User: What chemical problem does this site pose for a nanobody? The target is an iron chaperone from Shewanella algae, possibly just one domain.

Target: MSNSDLKSSEVDDYISAQSADVRKVLEELRSVIWKSAPYICELMNYNIPAFALVEGGKREKQIMIAGYKKHVGFYPHPDVIEEFKNSYRASNTQKVLFNFL

Starting nanobody: QVQLVESGGGSVQPGGSLRLSCVVSGYDISKNYFGWFRQVPGKGLEWVSGIDGKNGKTYYADSVKGRFTISQDNAKNTVYLQMNSLKPEDTAMYYCAAGEMLSPLFEFMDYWGKGTQVTVSS

This is the structural model for those sequences.
């Protein structure tokens, strides 16, 4: 199974529809998520981008992201969050957030 | 552990009002950011409103400004969403969430309630 089979054109379309500033942040988040876990499968959940950390993973095994008019949301599940928060606190906040997941 | 429990949903006619409550346990609301989100059937999850528990500063999506008010009661460890002048377009499952506002442009939400249904119909 190739990485192209695990990416979603619906996620591509969602991100492409955002304003330039929001799109740039979402693209960076997508990249960080792909680099931070051994398995990622993209899907739409709640009609926003989701990244399953295991094959067939449900919300509790997913990270979701969203773009809004003036900001971006990052919505990992609590089980993922605990590890991510520790990495976040150990590093420089805003710029480094995108390199820890 | 951390729990967020929404209540106050229901059915109302257009122009009506509802107040949603989010009772928080295991988490200090005076130190964290809270948000209300909703999902309209067939649409993506939408941020509605947020409150910074440390300073009480509030934030609203353009679609709800002037109609909705977020607030907190630290004594009850509870966050509220007062919804006035409700429209059919506000029909959705509403979720309370807790996390951090890392900047005015970036929110990080890690704890979520199970939601409460709001239905606005004539």
């Amino acid at each position: 199974m190739s990485n192209s089979d695990l990416k979603s054109s619906e996620v591509d379309d969602y991100i492409s529809a955002q304003s330039a500033d929001v799109r740039k942040v979402l693209e960076e988040l997508r990249s960080v998520i792909w680099k931070s876990a051994p398995y990622i499968c993209e899907l739409m959940n709640y009609n926003i981008p989701a990244f399953a950390l295991v094959e067939g993973g449900k919300r509790e095994k997913q990270i979701m992201i969203a773009g809004y008019k003036k900001h971006v949301g990052f919505y990992p599940h609590p089980d993922v969050i605990e590890e991510f928060k520790n990495s976040y606190r150990a590093s420089n906040t805003q710029k480094v957030l995108f390199n820890f997941l | 552990q951390v729990q967020l429990v929404e209540s106050g949903g229901g059915s109302v006619q257009p122009g009506g009002s509802l107040r949603l409550s989010c009772v928080v346990s295991g988490y200090d609301i005076s130190k964290n950011y809270f948000g209300w989100f909703r999902q309209v059937p067939g649409k993506g999850l939408e941020w509605v409103s947020g409150i910074d528990g440390k300073n009480g500063k509030t934030y609203y999506a353009d679609s709800v400004k002037g109609r909705f008010t977020i607030s907190q009661d630290n004594a009850k460890n509870t966050v509220y969403l007062q919804m006035n002048s409700l429209k059919p377009e506000d029909t959705a499952m509403y979720y309370c969430a807790a996390g951090e506002m890392l900047s005015p442009l970036f929110e990080f939400m890690d704890y979520w309630g199970k939601g409460t249904q709001v239905t606005v119909s004539s």

Reply: The site offers a strand edge, whose backbone needs hydrogen-bond partners, amid aromatic, aliphatic and charged side chains. The nanobody's CDR3 loop must pair with target Val72 and Phe74 while fitting these surroundings. Numbering is sequential along each chain, not an antibody scheme. All structures and outcomes here are computed, not measured.

User: What happens with binder leucine 105 to phenylalanine, phenylalanine 108 to isoleucine and methionine 109 to leucine?

Reply: This candidate is predicted to bind more tightly and becomes the best design so far. Phe105 keeps leucine's backbone hydrogen bonding with target Val72 and adds contact with Lys70, His71 and Phe100. Ile108 retains target Phe74 and Pro76 but gives up Ile81, Phe84 and Lys85. Leu109, like methionine, pairs with target Phe74 and rests against Tyr75. Binder Glu107 also gains a hydrogen bond to target His71. No single edit can take the credit.

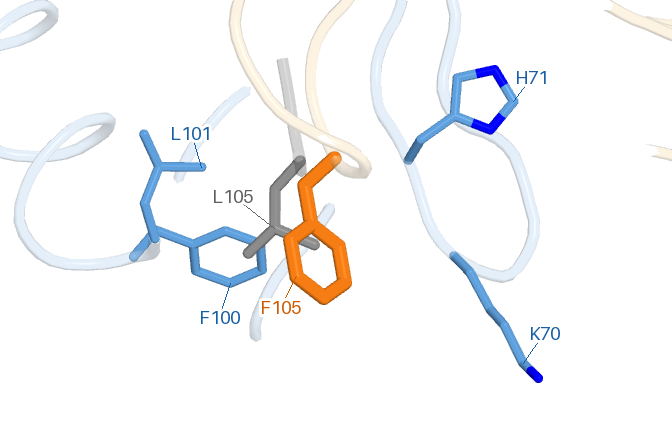
Leucine 105 to phenylalanine beside target Lys70, His71 and Phe100, with the old side chain gray, the new one orange and the target blue. Each close-up shows one of several predicted models, with close polar atoms joined by dashes; the text counts only contacts that most of the models share.

User: And binder leucine 109 to tyrosine?

Reply: It is expected to reduce affinity greatly, so leucine stays. Leu109 pairs with the backbone of target Phe74 and lies against Tyr75, whereas the tyrosine candidate cannot be placed reliably. Perhaps a rigid ring is too bulky here.

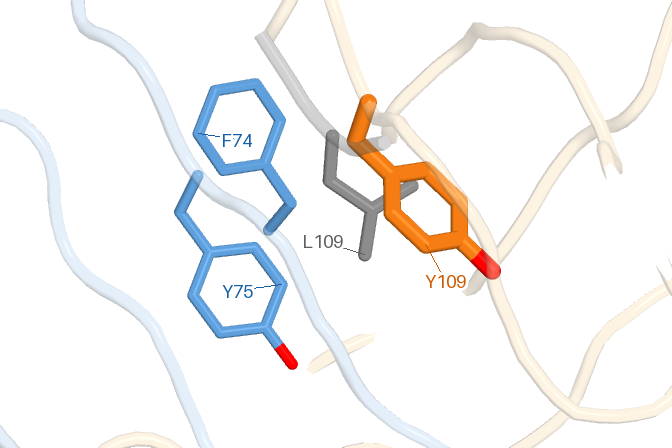
Leucine 109 to tyrosine, with target Phe74 and Tyr75.

User: What about binder proline 104 to glutamate?

Reply: The calculation favors it, and it is carried forward. Both residues only graze target Lys70 and His71, so the contacts don't explain the gain. A freer backbone or attraction to the lysine might contribute.

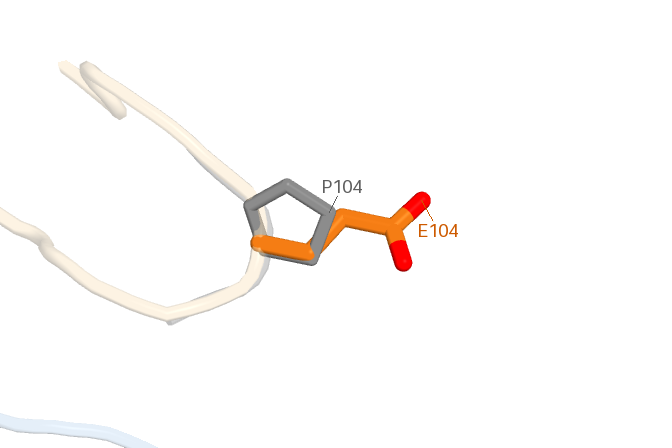
Proline 104 to glutamate, with no target residue near enough to draw.

User: How does binder phenylalanine 105 to leucine fare?

Reply: It underperforms in silico, and phenylalanine stays. In the best design so far, the ring touches target Asp21, Val22 and Val25 on a helix, plus Lys70, His71 and Val72. Leucine keeps only the backbone pairing with Val72, suggesting that the ring itself contributes.

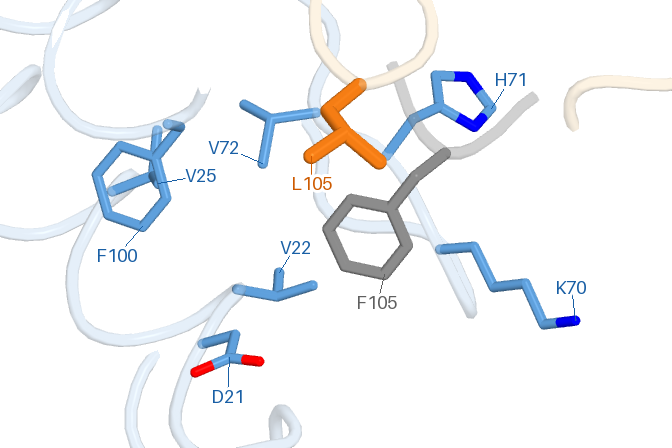
Phenylalanine 105 to leucine, with target Asp21, Val22, Val25 and Lys70 to Val72.

User: Suppose the binder takes phenylalanine 105 to valine, glutamate 107 to isoleucine and leucine 109 to arginine?

Reply: That is predicted to destabilize the complex severely, and none is kept. The edits remove the ring at 105, Glu107's hydrogen bonds to target His71 and Tyr75, and the leucine against Tyr75. No dependable arrangement emerges, so the new contacts are unknown.

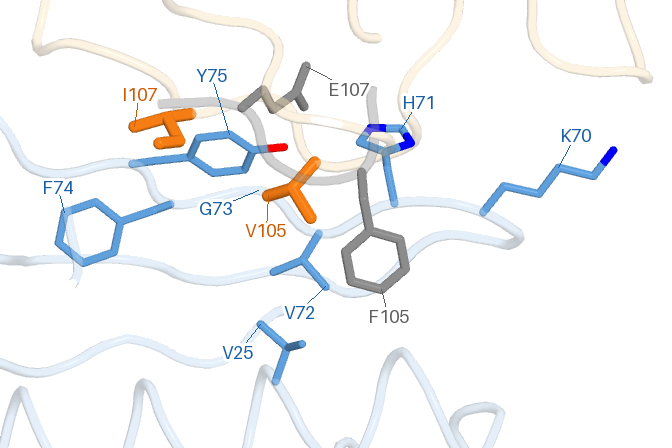
Phenylalanine 105 to valine and glutamate 107 to isoleucine, laid onto the earlier design's pose near target Val25 and Lys70 to Tyr75.

User: And binder phenylalanine 105 to valine alone?

Reply: It is strongly disfavored by the calculation and is dropped. Valine pairs with target Val72 and touches His71, but loses the helix and Lys70. It seems too short to replace the ring, and could by itself account for a large loss in the preceding candidate.

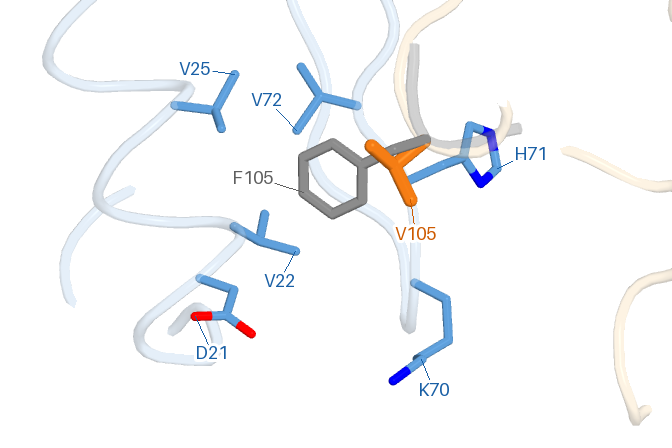
Phenylalanine 105 to valine, with target Asp21, Val22, Val25 and His71.

User: What does binder glutamate 100 to valine do?

Reply: It is expected to enhance affinity and joins the best design so far. Glu100 formed a salt bridge with target Lys85 at the start, but by now has no stable partner, and valine has none either. Binder Leu45 even loses a hydrogen bond to target Tyr68. The contacts leave this gain unexplained.

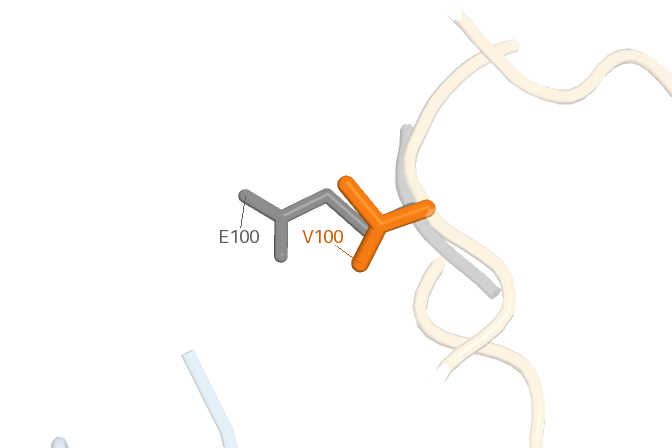
Glutamate 100 to valine, with no target residue within drawing range.

User: How about binder aspartate 110 to tyrosine?

Reply: This candidate outperforms in silico, so Tyr110 is kept. Aspartate touches target Pro76, while tyrosine reaches Ile81 too, and binder Tyr95 regains contact with target Tyr46. A ring plausibly suits this nonpolar patch better than a carboxylate, which is costly to strip of water.

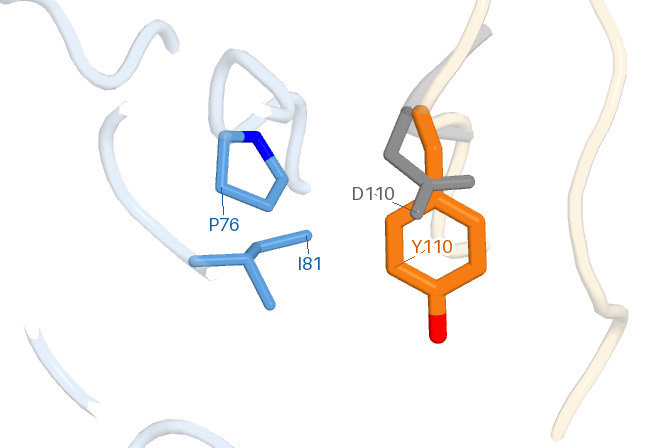
Aspartate 110 to tyrosine, with target Pro76 and Ile81.

User: And binder glutamate 107 to lysine?

Reply: Predicted affinity is essentially unchanged, and glutamate stays. Lysine loses the hydrogen bonds to target His71 and Tyr75 and the packing against Gly73 and Tyr75, but still touches His71 and pairs with Val72 and Phe74. Elsewhere, binder Leu45 recovers its bond to target Tyr68, while binder Tyr95 leaves target Tyr46. Tolerating a charge reversal suggests that the backbone matters most here.

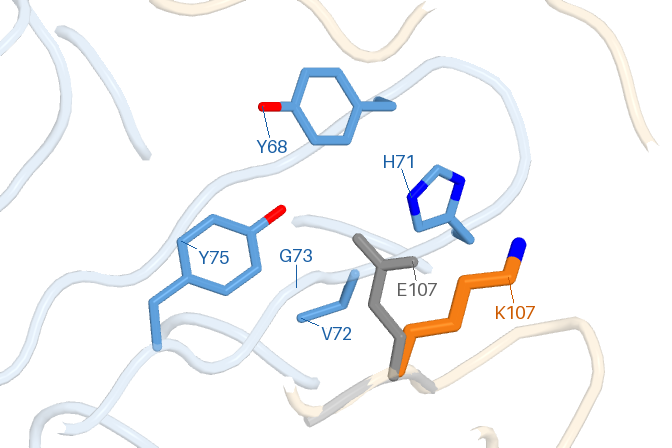
Glutamate 107 to lysine, with target Tyr68, His71 and Tyr75.

User: What follows from binder isoleucine 108 to tryptophan?

Reply: The candidate is predicted to bind much more weakly, so isoleucine remains. Both residues touch target Phe74 and Pro76, and binder Leu102 gains contact with target Leu101, so no lost contact explains it. The indole may be too large, although the starting design accommodates phenylalanine.

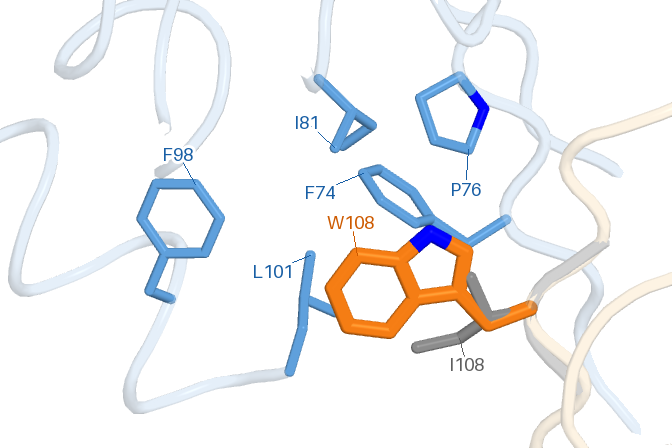
Isoleucine 108 to tryptophan, with target Phe74, Pro76 and Ile81.

User: Consider binder phenylalanine 106 to methionine, glutamate 107 to serine and leucine 109 to phenylalanine.

Reply: The calculation disfavors this heavily, and it is set aside. Phe106 ordinarily nestles among target Val25, Leu29, Val72, Phe74 and Leu101, with binder Glu107 and Leu109 following the strand. The candidate's position is too uncertain to give contacts. A ring at 109 echoes the earlier tyrosine, but any of the edits could contribute.

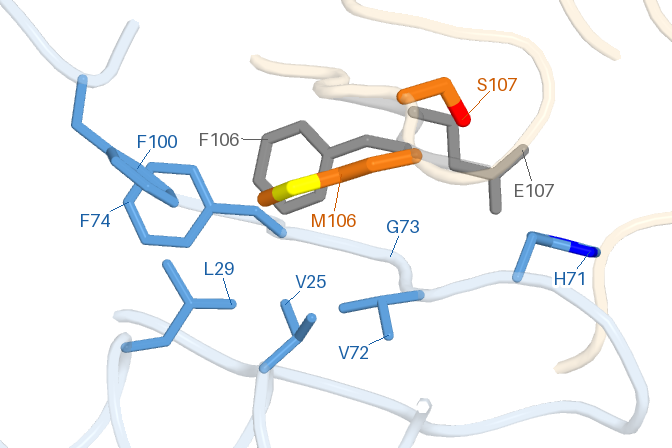
Glutamate 107 to serine and phenylalanine 106 to methionine, with target Val25, Leu29, His71 and Phe74.

User: What about binder phenylalanine 105 to tryptophan, isoleucine 108 to leucine and tyrosine 111 to asparagine?

Reply: Together they are expected to reduce affinity sharply, and are not kept. Trp105 retains most of phenylalanine's partners but stops packing against target Val25 and Val72. Leu108 matches isoleucine's contacts, while Asn111 scarcely reaches target Pro78, where tyrosine rested. Binder Leu45 regains its bond to target Tyr68. Lost nonpolar contact at either end of this stretch may be responsible.

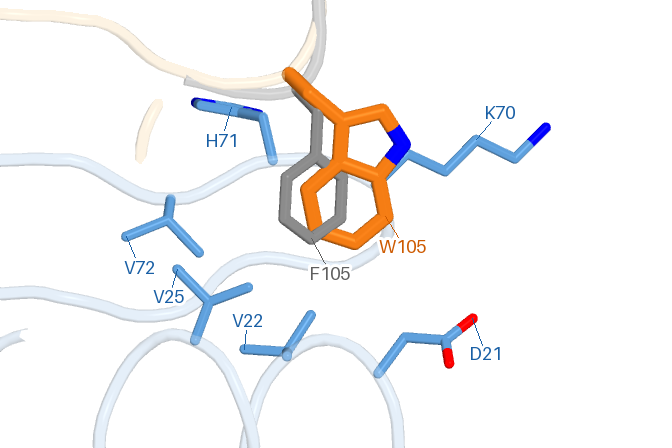
Phenylalanine 105 to tryptophan, with target Asp21, Val22, Val25 and Val72.

User: And binder phenylalanine 106 to tyrosine, glutamate 107 to aspartate and tyrosine 110 to phenylalanine?

Reply: They perform about the same in silico, so the best design so far stands. Tyr106 keeps target Leu29, Val72 and Phe74, trading Val25 and Leu101 for Phe100. Asp107 retains only backbone pairing, and Phe110 still covers target Pro76 and Ile81. Unless effects cancel, glutamate's side-chain bonds and the hydroxyl at 110 look dispensable.

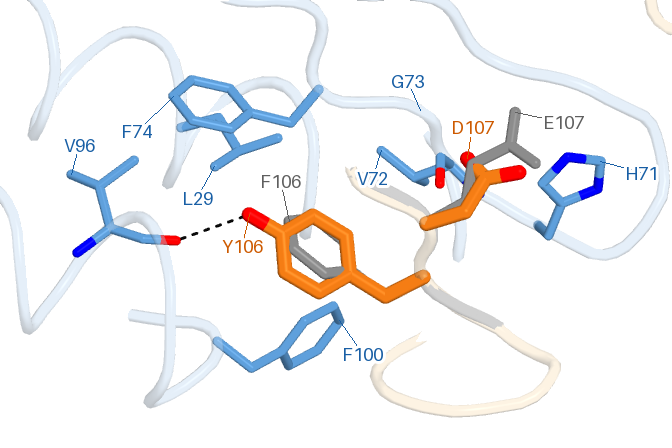
Phenylalanine 106 to tyrosine and glutamate 107 to aspartate, with target Leu29, His71, Phe74 and Phe100.

User: How do binder glutamate 107 to isoleucine, leucine 109 to arginine and tyrosine 110 to arginine fare?

Reply: They are predicted to destabilize the complex greatly and are discarded. The original residues follow the target strand and cover Tyr75, Pro76 and Ile81; the candidate has no trustworthy placement. Positive charges may suit that largely nonpolar surface poorly, but none of these edits is tested alone.

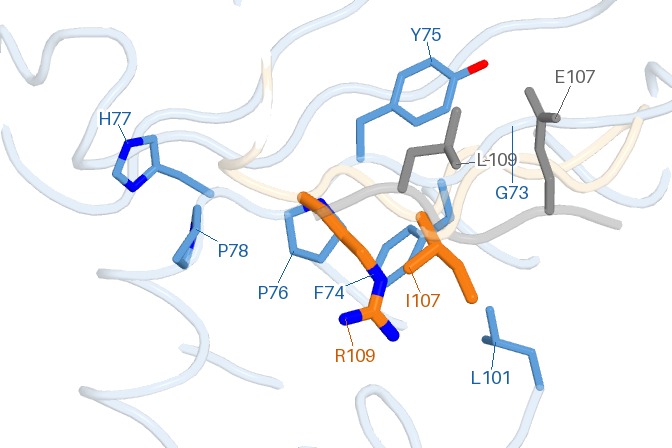
Glutamate 107 to isoleucine and leucine 109 to arginine, overlaid on the earlier design's pose near target Phe74, Tyr75 and Pro76.

User: What of binder glutamate 104 to threonine, phenylalanine 106 to tryptophan and tyrosine 110 to histidine?

Reply: This candidate underperforms badly in silico and is dropped. Thr104 stays peripheral, Trp106 loses target Phe74 and Leu101, and His110 exchanges target Pro76 for Pro78 while keeping Ile81. Binder Leu102 gains target Phe100, but binder Phe105, Glu107 and Ile108 lose target Asp21, Gly73 and Pro76, respectively. Such scattered losses suggest a shifted loop, perhaps from the larger ring at 106.

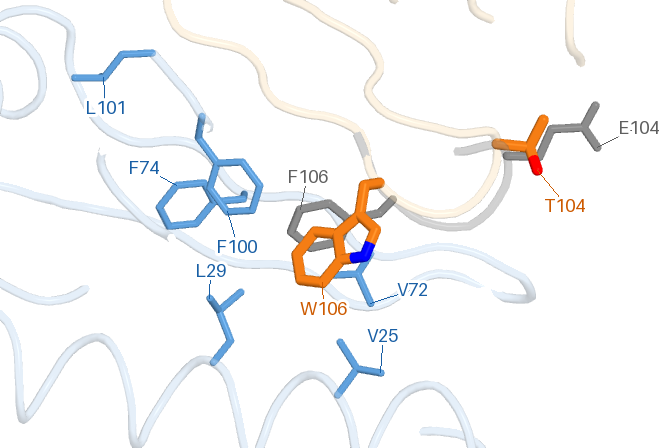
Phenylalanine 106 to tryptophan and glutamate 104 to threonine, with target Val25, Leu29, Phe74 and Leu101.

User: And binder phenylalanine 105 to histidine?

Reply: The calculation rates it about equal, and phenylalanine stays. Histidine loses the helix contacts, but still touches target His71, pairs with Val72 and adds a hydrogen bond to the backbone of Lys70. That bond, which leucine and valine side chains cannot make, may compensate.

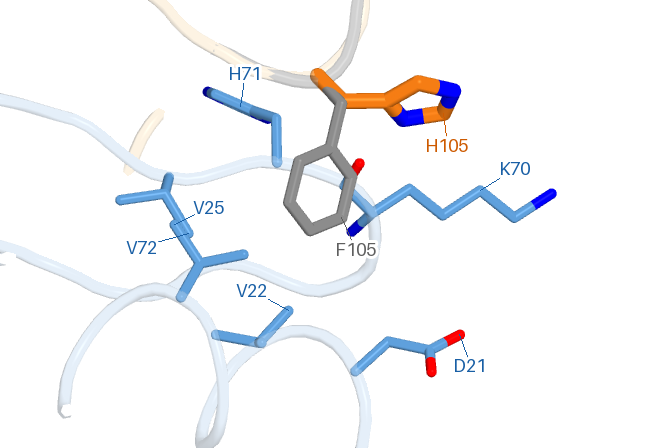
Phenylalanine 105 to histidine, with target Val22, Val25, Lys70 and His71.

User: What happens with binder isoleucine 108 to threonine, leucine 109 to valine and tyrosine 110 to asparagine?

Reply: Much weaker binding is predicted, and none is adopted. Thr108 and Asn110 form hydrogen bonds to the backbones of target Phe74 and Pro76, respectively, but both stop packing against Pro76. Val109 keeps leucine's contacts. Binder Phe37 and Tyr95 lose target Tyr68 and Tyr46. The new polar bonds apparently cannot repay the lost nonpolar burial.

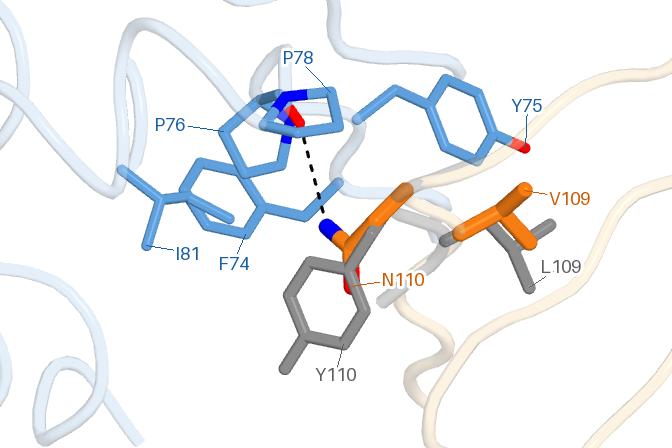
Tyrosine 110 to asparagine and leucine 109 to valine, with target Tyr75, Pro76 and Ile81.

User: Which design is best overall?

Reply: The one carrying Val100, Glu104, Phe105, Ile108, Leu109 and Tyr110. It far outperforms the start in silico, and its interface is modelled with confidence.

Final nanobody: QVQLVESGGGSVQPGGSLRLSCVVSGYDISKNYFGWFRQVPGKGLEWVSGIDGKNGKTYYADSVKGRFTISQDNAKNTVYLQMNSLKPEDTAMYYCAAGVMLSEFFEILYYWGKGTQVTVSS

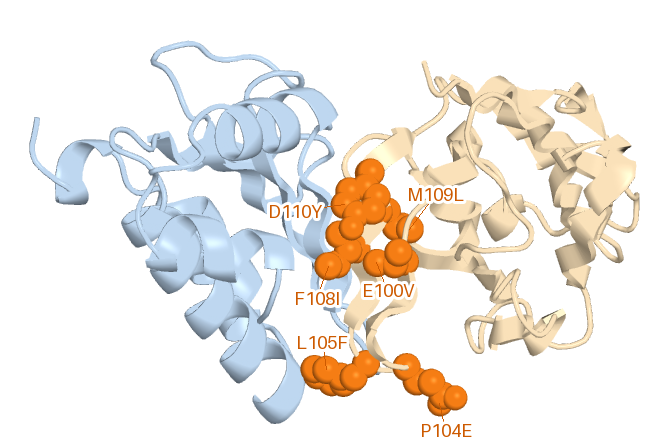
The final complex, with the target pale blue, the binder pale orange and side chains that differ from the start as orange spheres.

User: So what does this target want from a binder?

Reply: The predictions favor a loop whose backbone, at binder positions 105, 107 and 109, pairs with target Val72 and Phe74. They favor phenylalanine or histidine at 105, phenylalanine or perhaps tyrosine at 106, isoleucine at 108, leucine at 109, and a tyrosine or phenylalanine ring at 110 over target Pro76 and Ile81. Position 107 tolerates either charge. Val100 and Glu104 are favored without clear contacts.

The unedited binder framework supports the loop in the model: Phe37, Trp47 and Trp112 meet the target's Tyr68, His71 and Tyr75 surface, Gln39 through Leu45 engage target Tyr46 to Ile48, and Asp62 forms a salt bridge with target Lys69.

The calculation disfavors leucine and especially valine at 105, tryptophan at 108 and tyrosine at 109. Less certainly, since they come only in combinations, it argues against tryptophan at 105 or 106 and against small polar or positively charged replacements along 108 to 111.